# Side-chain changes in a minibinder against a HigA antidote protein

The target is a HigA-family addiction module antidote protein from an unclassified Stenotrophomonas.

Target sequence: MNSRVHPKSTRRAPVTPPRSKQLLPPHPGDILSEDFMRPLKLSGRALACAIGVSPTRIATIASGKAAITADTAIRLGRYFDTSPWFWMNLQVRFDLESAQVQASETAGRILRYDSRGLPTW

Starting binder sequence (67 residues): MKILIEYFDQLSERLAEKLENGIIDDDARSIMNFLIDFLDIMPPKERRVARKLKKEFEKLEKEEENQ

The predicted pose of the binder on its target:
């Protein structure tokens, strides 16, 4: 696999959107549990204690059942020395990409705001 | 960091494709912000790729502004 960044002026290819790429981003809880807690041998109970949240809060996030809130993102960022944006961006991306896969039909039925009806005054 | 690095690489490839085609849409901006936020904790290869994409992104942004 080539890791080169593309040369910028040589491409004008017709569009064929990539469709076989992974459609679902990882849940932030998977990243928390597999990339942070497991390598550090950090139990959910120990993490909860360290950041001042309930053990249930950590367990539901780590299992993918609950979202990371801004408050939890701040606490996790302090503890793991990341920015809180690290956790919020993971959560936002998961939420949007998951919802777009599921809601694309429903969103397609929503008409755009129609300015034809706007008063000219 | 296995899951995060794999995801970073996937997003980098998606952004690279968009920039190759001159596309800066909301998804490209979202990806670029993600790459910048996670840059410092990535291995050297991923950091080099993301910094190169950032330069290309900024170049295309400037071209769009001058419209």
């Amino acid at each position: 696999m080539n890791s080169r960044v593309h040369p910028k002026s040589t491409r004008r290819a017709p569009v064929t959107p990539p469709r076989s790429k992974q459609l679902l981003p990882p849940h932030p809880g998977d990243i928390l549990s597999e990339d942070f807690m497991r390598p550090l041998k950090l139990s959910g109970r120990a993490l909860a204690c360290a950041i001042g949240v309930s053990p249930t809060r950590i367990a539901t996030i780590a299992s993918g059942k609950a979202a990371i809130t801004a408050d939890t993102a701040i606490r996790l960022g302090r503890y793991f020395d990341t920015s809180p944006w690290f956790w919020m961006n993971l959560q936002v991306r998961f939420d949007l990409e998951s919802a777009q896969v599921q809601a694309s039909e429903t969103a397609g039925r929503i008409l755009r705001y129609d300015s034809r009806g706007l008063p000219t005054w | 960091m296995k899951i995060l690095i794999e995801y970073f690489d996937q997003l980098s490839e998606r952004l690279a494709e968009k920039l190759e085609n001159g596309i800066i849409d909301d998804d490209a901006r979202s990806i670029m912000n993600f790459l910048i936020d996670f840059l410092d904790i990535m291995p050297p290869k991923e950091r080099r790729v993301a910094r190169k994409l950032k330069k290309e992104f900024e170049k295309l942004e400037k071209e769009e502004e001058n419209q």

The target site combines nonpolar residues (Pro25, Pro26, Ile31, Phe36, Trp85, Phe86, Leu90) with polar and charged ones, including Asp35, Ser83, Asn89, Arg93 and Glu97. The binder meets it with its N-terminus and first two helices.

Structures and binding effects alike come from computer modelling, not measurement. Each trial changes binder residues in the template, the best design so far, and is judged against it.

## Trial 1

What does L4R+Q10D+L11N, all in helix 1, do?

Prediction: The variant binds worse, and the model cannot place it reliably. In the template, binder Leu4 rests on target Phe86 and binder Leu11 on target Arg93, while binder Gln10 has no stable partner. Losing the leucines probably costs nonpolar packing, though the effects cannot be separated.

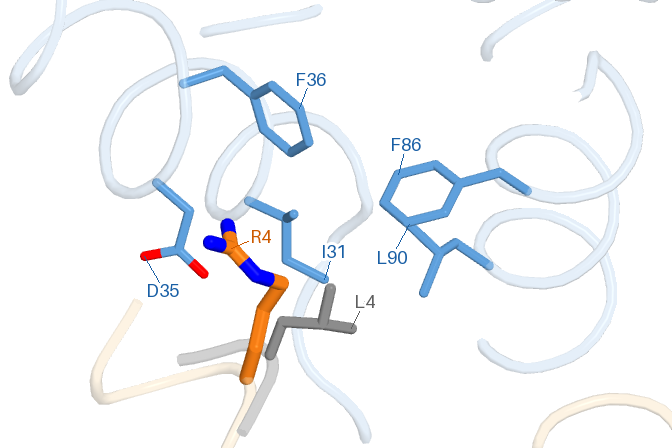
L4R overlaid on the template's pose, with the old side chain gray, the new one orange, and target Ile31, Asp35 and Phe86 among the residues in blue. The close-ups each come from a single predicted structure, whose polar contacts are dashed; the description keeps to bonds found in a majority of the models.

## Trial 2

How does K2Y, at the start of helix 1, fare?

Prediction: Binding is essentially unchanged, so the template stays. Binder Lys2 makes a backbone hydrogen bond to target Asp35, which tyrosine only grazes. The pose shifts, parting binder Met1 from target Phe36 and binder Ile41 from target Phe86. Why these losses cost so little is unclear.

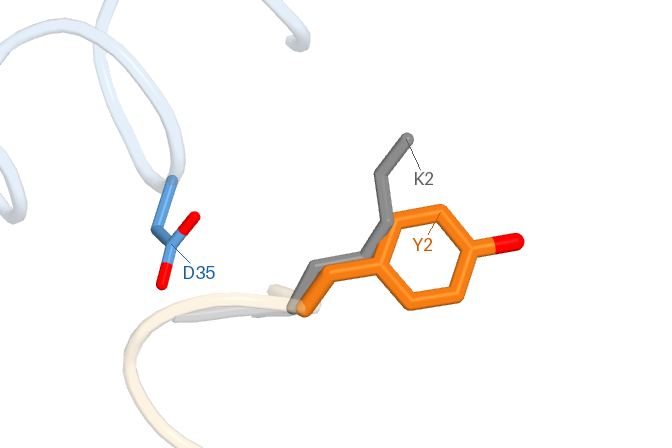
K2Y with target Asp35.

## Trial 3

Does shortening a helix 1 side chain with L19A matter?

Prediction: The variant binds about as well. Neither leucine nor alanine engages the target consistently here, and the binder keeps Leu19.

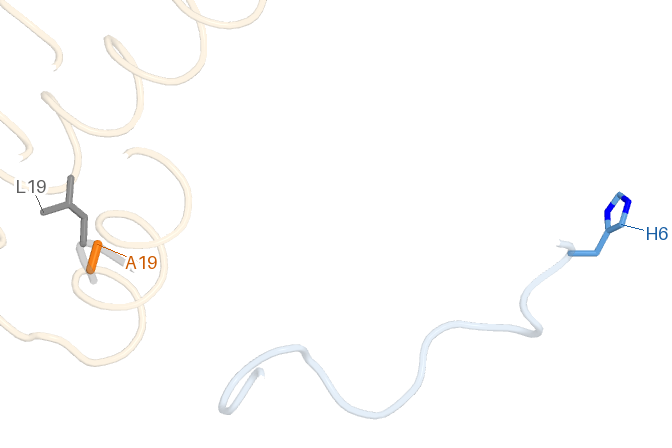
L19A with target His6.

## Trial 4

What follows from Y7A+Q10L+N21L in helix 1?

Prediction: Binding is reduced, with no dependable bound arrangement. Binder Tyr7 lies against target Pro25, Pro26 and Arg93 and hydrogen-bonds to that arginine, a reach alanine lacks. Binder Gln10 and Asn21 have no lasting contacts, so the missing ring is the likeliest cause, though it is not tested alone.

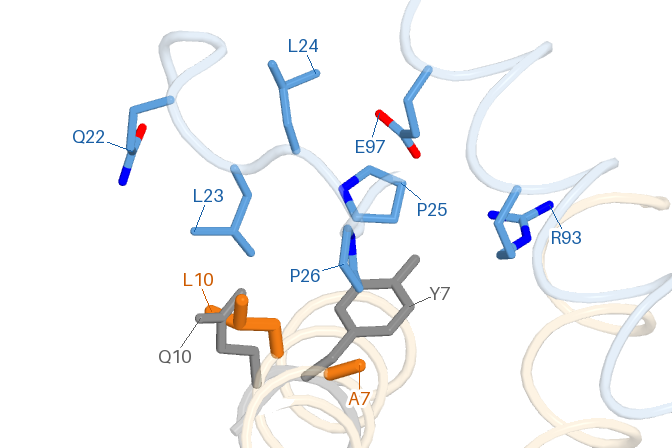
Y7A+Q10L with target residues including Pro25, Pro26 and Arg93.

## Trial 5

How does L4M+E13S+E56R, spanning helices 1 and 3, compare?

Prediction: There is little difference in binding, and the template stands. In a shifted pose, binder Met4 keeps the backbone bond to target Asp35 and packs against target Ile31 and Leu90 as well as Phe86. Methionine appears to be an adequate nonpolar substitute. Binder positions 13 and 56 make no regular contact before or after.

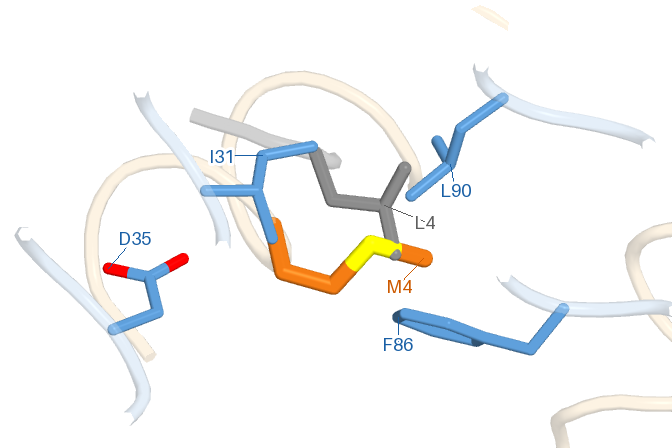
L4M with target Ile31, Asp35, Phe86 and Leu90.

## Trial 6

What happens with L4K alone?

Prediction: The binder binds worse, and its placement becomes uncertain. Lysine might seem a partner for target Asp35, but binder Leu4 bonds to that residue through its backbone, while its side chain meets target Phe86. A charge probably suits that aromatic surface poorly, and leucine stays.

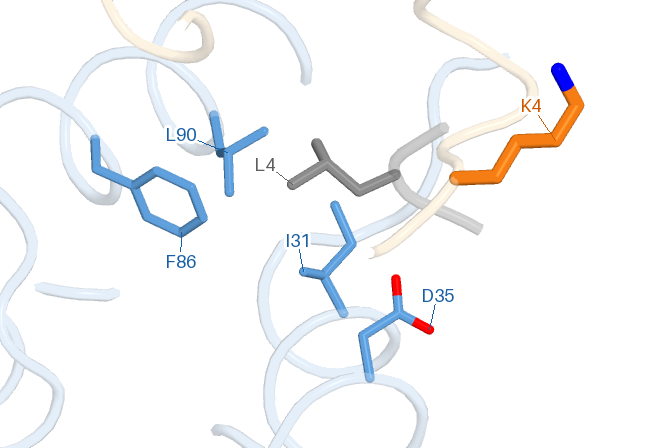
L4K overlaid on the template's pose, with target Ile31, Asp35, Phe86 and Leu90.

## Trial 7

What does F34N, exchanging a ring for an amide in helix 2, do?

Prediction: Binding is improved, and F34N enters the template. Binder Phe34 leans on target Leu90, whereas asparagine hydrogen-bonds to target Arg93. An amide oxygen is a good acceptor for arginine, and that pairing seems worth more here than the ring's packing.

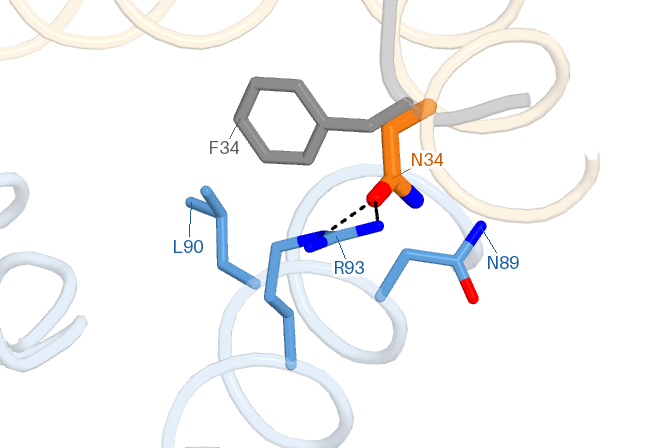
F34N with target Asn89, Leu90 and Arg93.

## Trial 8

Does the loop change I24L make a difference?

Prediction: Binding stays about level. Neither isomer holds a contact with the target, and the change is not kept.

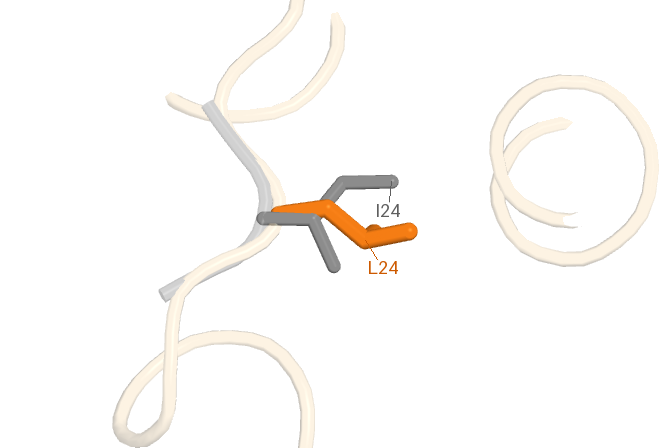
I24L, with no target residue near enough to show.

## Trial 9

How does E6P+Y7A+D27N, across helices 1 and 2, fare?

Prediction: The variant binds far worse and has no trustworthy pose. It loses the binder's Tyr7 ring, which covers target Pro25, Pro26, Leu90 and Arg93, and the charge that pairs binder Asp27 with target Arg93. Binder Glu6 has no firm contact, but proline there could distort the helix. Any of these may contribute.

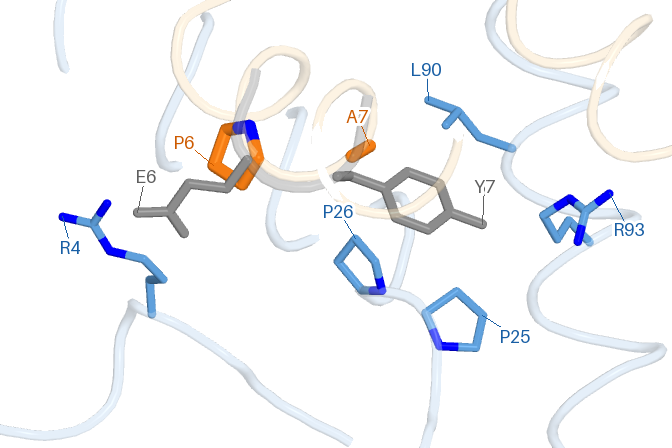
E6P+Y7A overlaid on the template's pose, with target Pro25, Pro26, Leu90 and Arg93.

## Trial 10

What comes of lengthening a helix 2 acid with D37E?

Prediction: The variant binds better and becomes the template. Binder Asp37 hydrogen-bonds to target Asn89; glutamate instead bonds to target Ser83 and lies against target Trp85. The extra methylene plausibly supplies both reach and packing surface, outweighing the lost packing of binder Tyr7 on target Arg93.

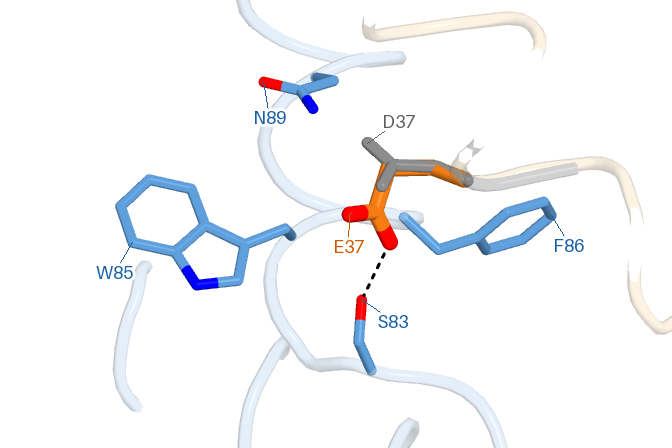
D37E with target Ser83, Trp85 and Asn89, the old binder overlaid on the new pose.

## Trial 11

How does L19I, moving a branch point in helix 1, compare?

Prediction: No appreciable change in binding results. The pose moves, but binder position 19 still lacks a steady partner, and leucine is retained.

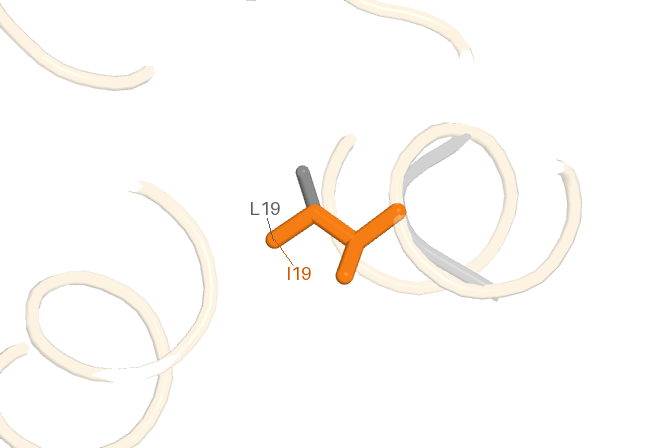
L19I, the old binder overlaid on the new pose, with no target residue close enough to draw.

## Trial 12

What about shortening a helix 1 acid with E20D?

Prediction: Binding is much the same. The charge is conserved and neither side chain settles against the target. The template keeps Glu20.

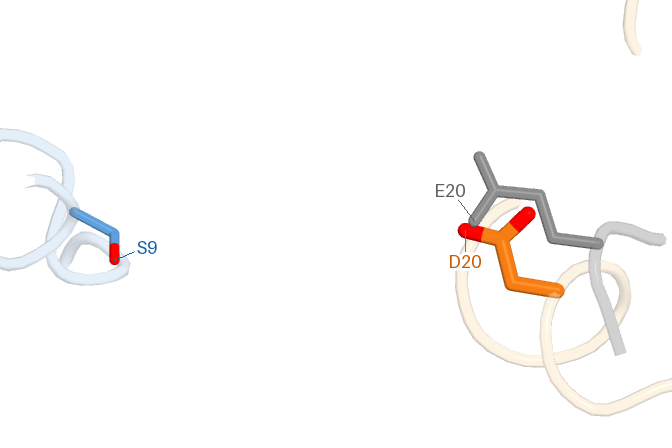
E20D with target Ser9.

## Trial 13

Does I41L in helix 2 alter binding?

Prediction: Binding is improved, and I41L is carried forward. Both side chains touch target Phe86, but the pose shifts. Binder Met1 gains packing against target Asp35 and Phe36, and binder Ile3 against target Asp35, while binder Leu11 leaves target Arg93. Leucine's shape may let the binder's N-terminus sit more snugly.

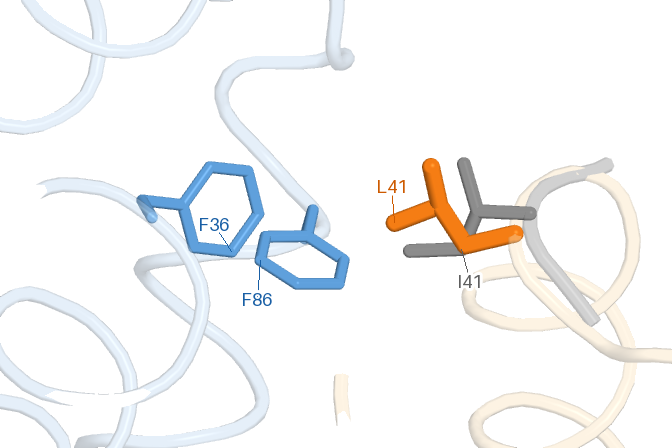
I41L with target Phe36 and Phe86, the old binder overlaid on the new pose.

## Trial 14

What is the effect of D27E+F38M+E64L in helices 2 and 3?

Prediction: The variant binds better, and all three changes join the template. Binder position 27 loses its salt bridge to target Arg93 and remains near the like-charged target Glu97. Binder Met38 keeps phenylalanine's contact with target Phe86 but not Leu90, and position 64 has no stable contact either way.

Elsewhere, binder Leu4 gains packing on target Ile31, and binder Tyr7 and Leu11 regain it on target Arg93. These gains may outweigh the local losses, but no single change can take the credit.

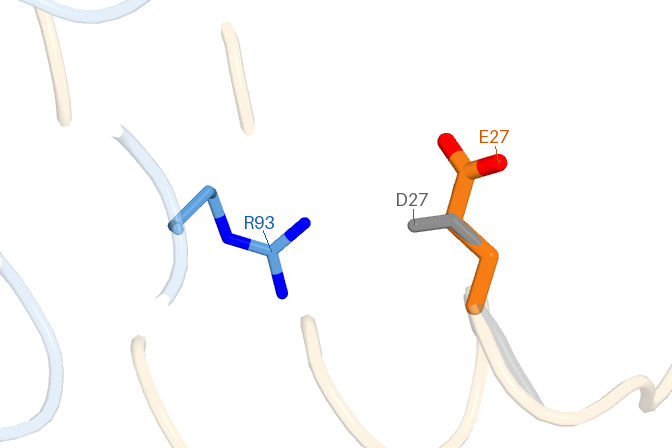
D27E with target Arg93, the old binder overlaid on the new pose.

## Trial 15

How does N34S, a smaller polar residue in helix 2, fare?

Prediction: Binding is greatly reduced. Binder Asn34 hydrogen-bonds to target Arg93, which serine hardly reaches. Polarity alone seems insufficient without the length to position an acceptor, so asparagine stays.

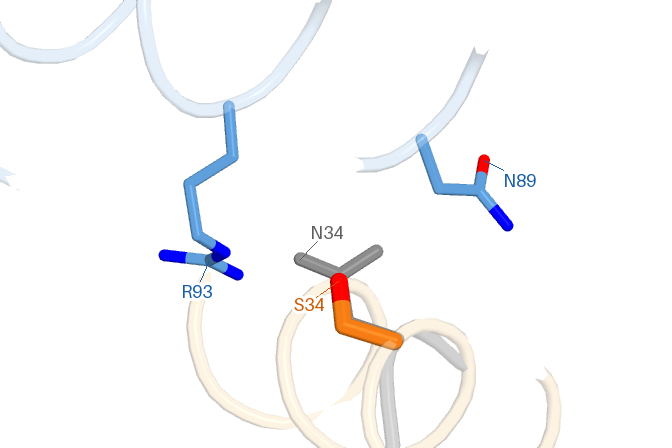
N34S with target Asn89 and Arg93, the old binder overlaid on the new pose.

## Trial 16

What does L4Q, placing a neutral amide in helix 1, do?

Prediction: The variant binds much worse and is dropped. Binder Gln4 still touches target Ile31, keeps the backbone bond to target Asp35 and adds a side-chain bond to it, but leaves target Phe86. Binder Met1 also loses target Phe36, while target Arg93 loses its packing with binder Tyr7 and its bond to binder Asn34. The added hydrogen bond apparently cannot replace a nonpolar anchor.

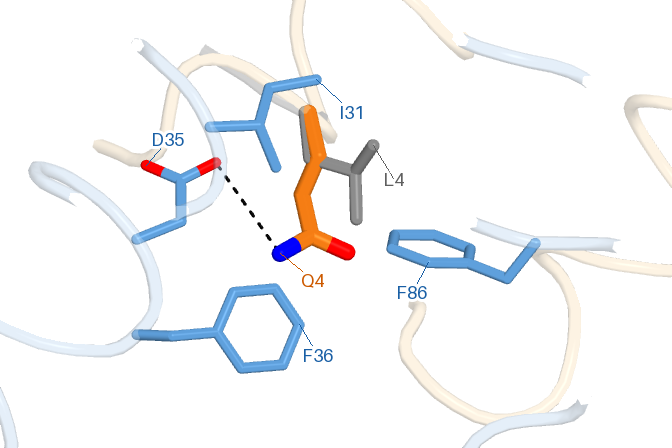
L4Q with target Ile31, Asp35, Phe36 and Phe86, the old binder overlaid on the new pose.

## Trial 17

What results from N33I+N34G+E37S along helix 2?

Prediction: Binding is sharply reduced, leaving the template in place. Binder position 33 only brushes target Asn89 before and after. Binder Gly34 loses the bond to target Arg93, and binder Ser37 loses the bond to target Ser83 and merely skims Trp85. New packing of binder Leu41 on target Thr82 does not compensate. The lost bonds probably matter, and glycine may loosen the helix, but each change's share is unknown.

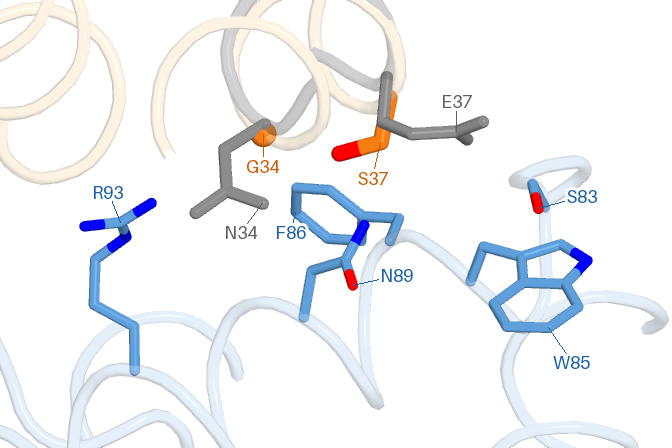
N34G+E37S with target Ser83, Trp85, Asn89 and Arg93.

## What this target wants from a binder

The best design carries D27E+F34N+D37E+F38M+I41L+E64L. It is predicted to bind far better than the start, with a confidently modelled interface.

Final sequence: MKILIEYFDQLSERLAEKLENGIIDDEARSIMNNLIEMLDLMPPKERRVARKLKKEFEKLEKELENQ

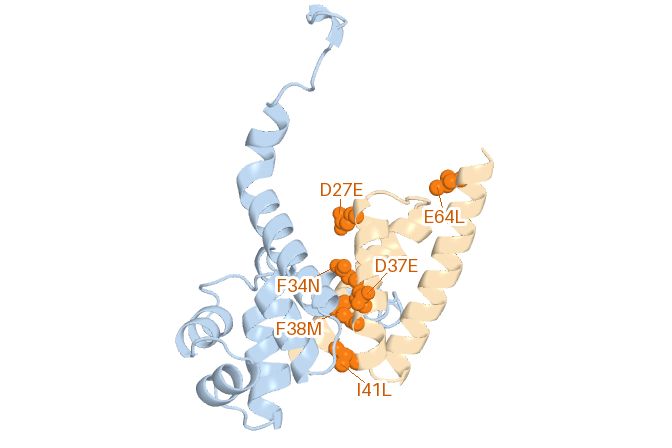
The final complex, with the target pale blue, the binder pale orange and side chains that differ from the start as orange spheres.

In helix 1, the predictions favor backbone hydrogen bonds from binder residues 2 to 4 to target Asp35, with binder Ile3 nestled against target Pro26 and Ile31. They favor a nonpolar residue at position 4, leucine or possibly methionine, against target Ile31 and Phe86. Binder Tyr7 over the target's prolines and binder Leu11 along target Arg93 look worth keeping, although both are replaced only in combinations.

In helix 2, the predictions favor polar side chains with enough reach: binder Asn34 for target Arg93, and binder Glu37 for target Ser83 and Trp85. Target Phe86 takes nonpolar partners, binder Leu41 and Met38, the latter supported only as part of a group.

The predictions argue against charged or polar residues at binder position 4, serine at 34, and combinations that strip away Tyr7 or shrink positions 34 and 37. Modest changes at binder positions 19, 20 and 24 leave predicted binding about unchanged.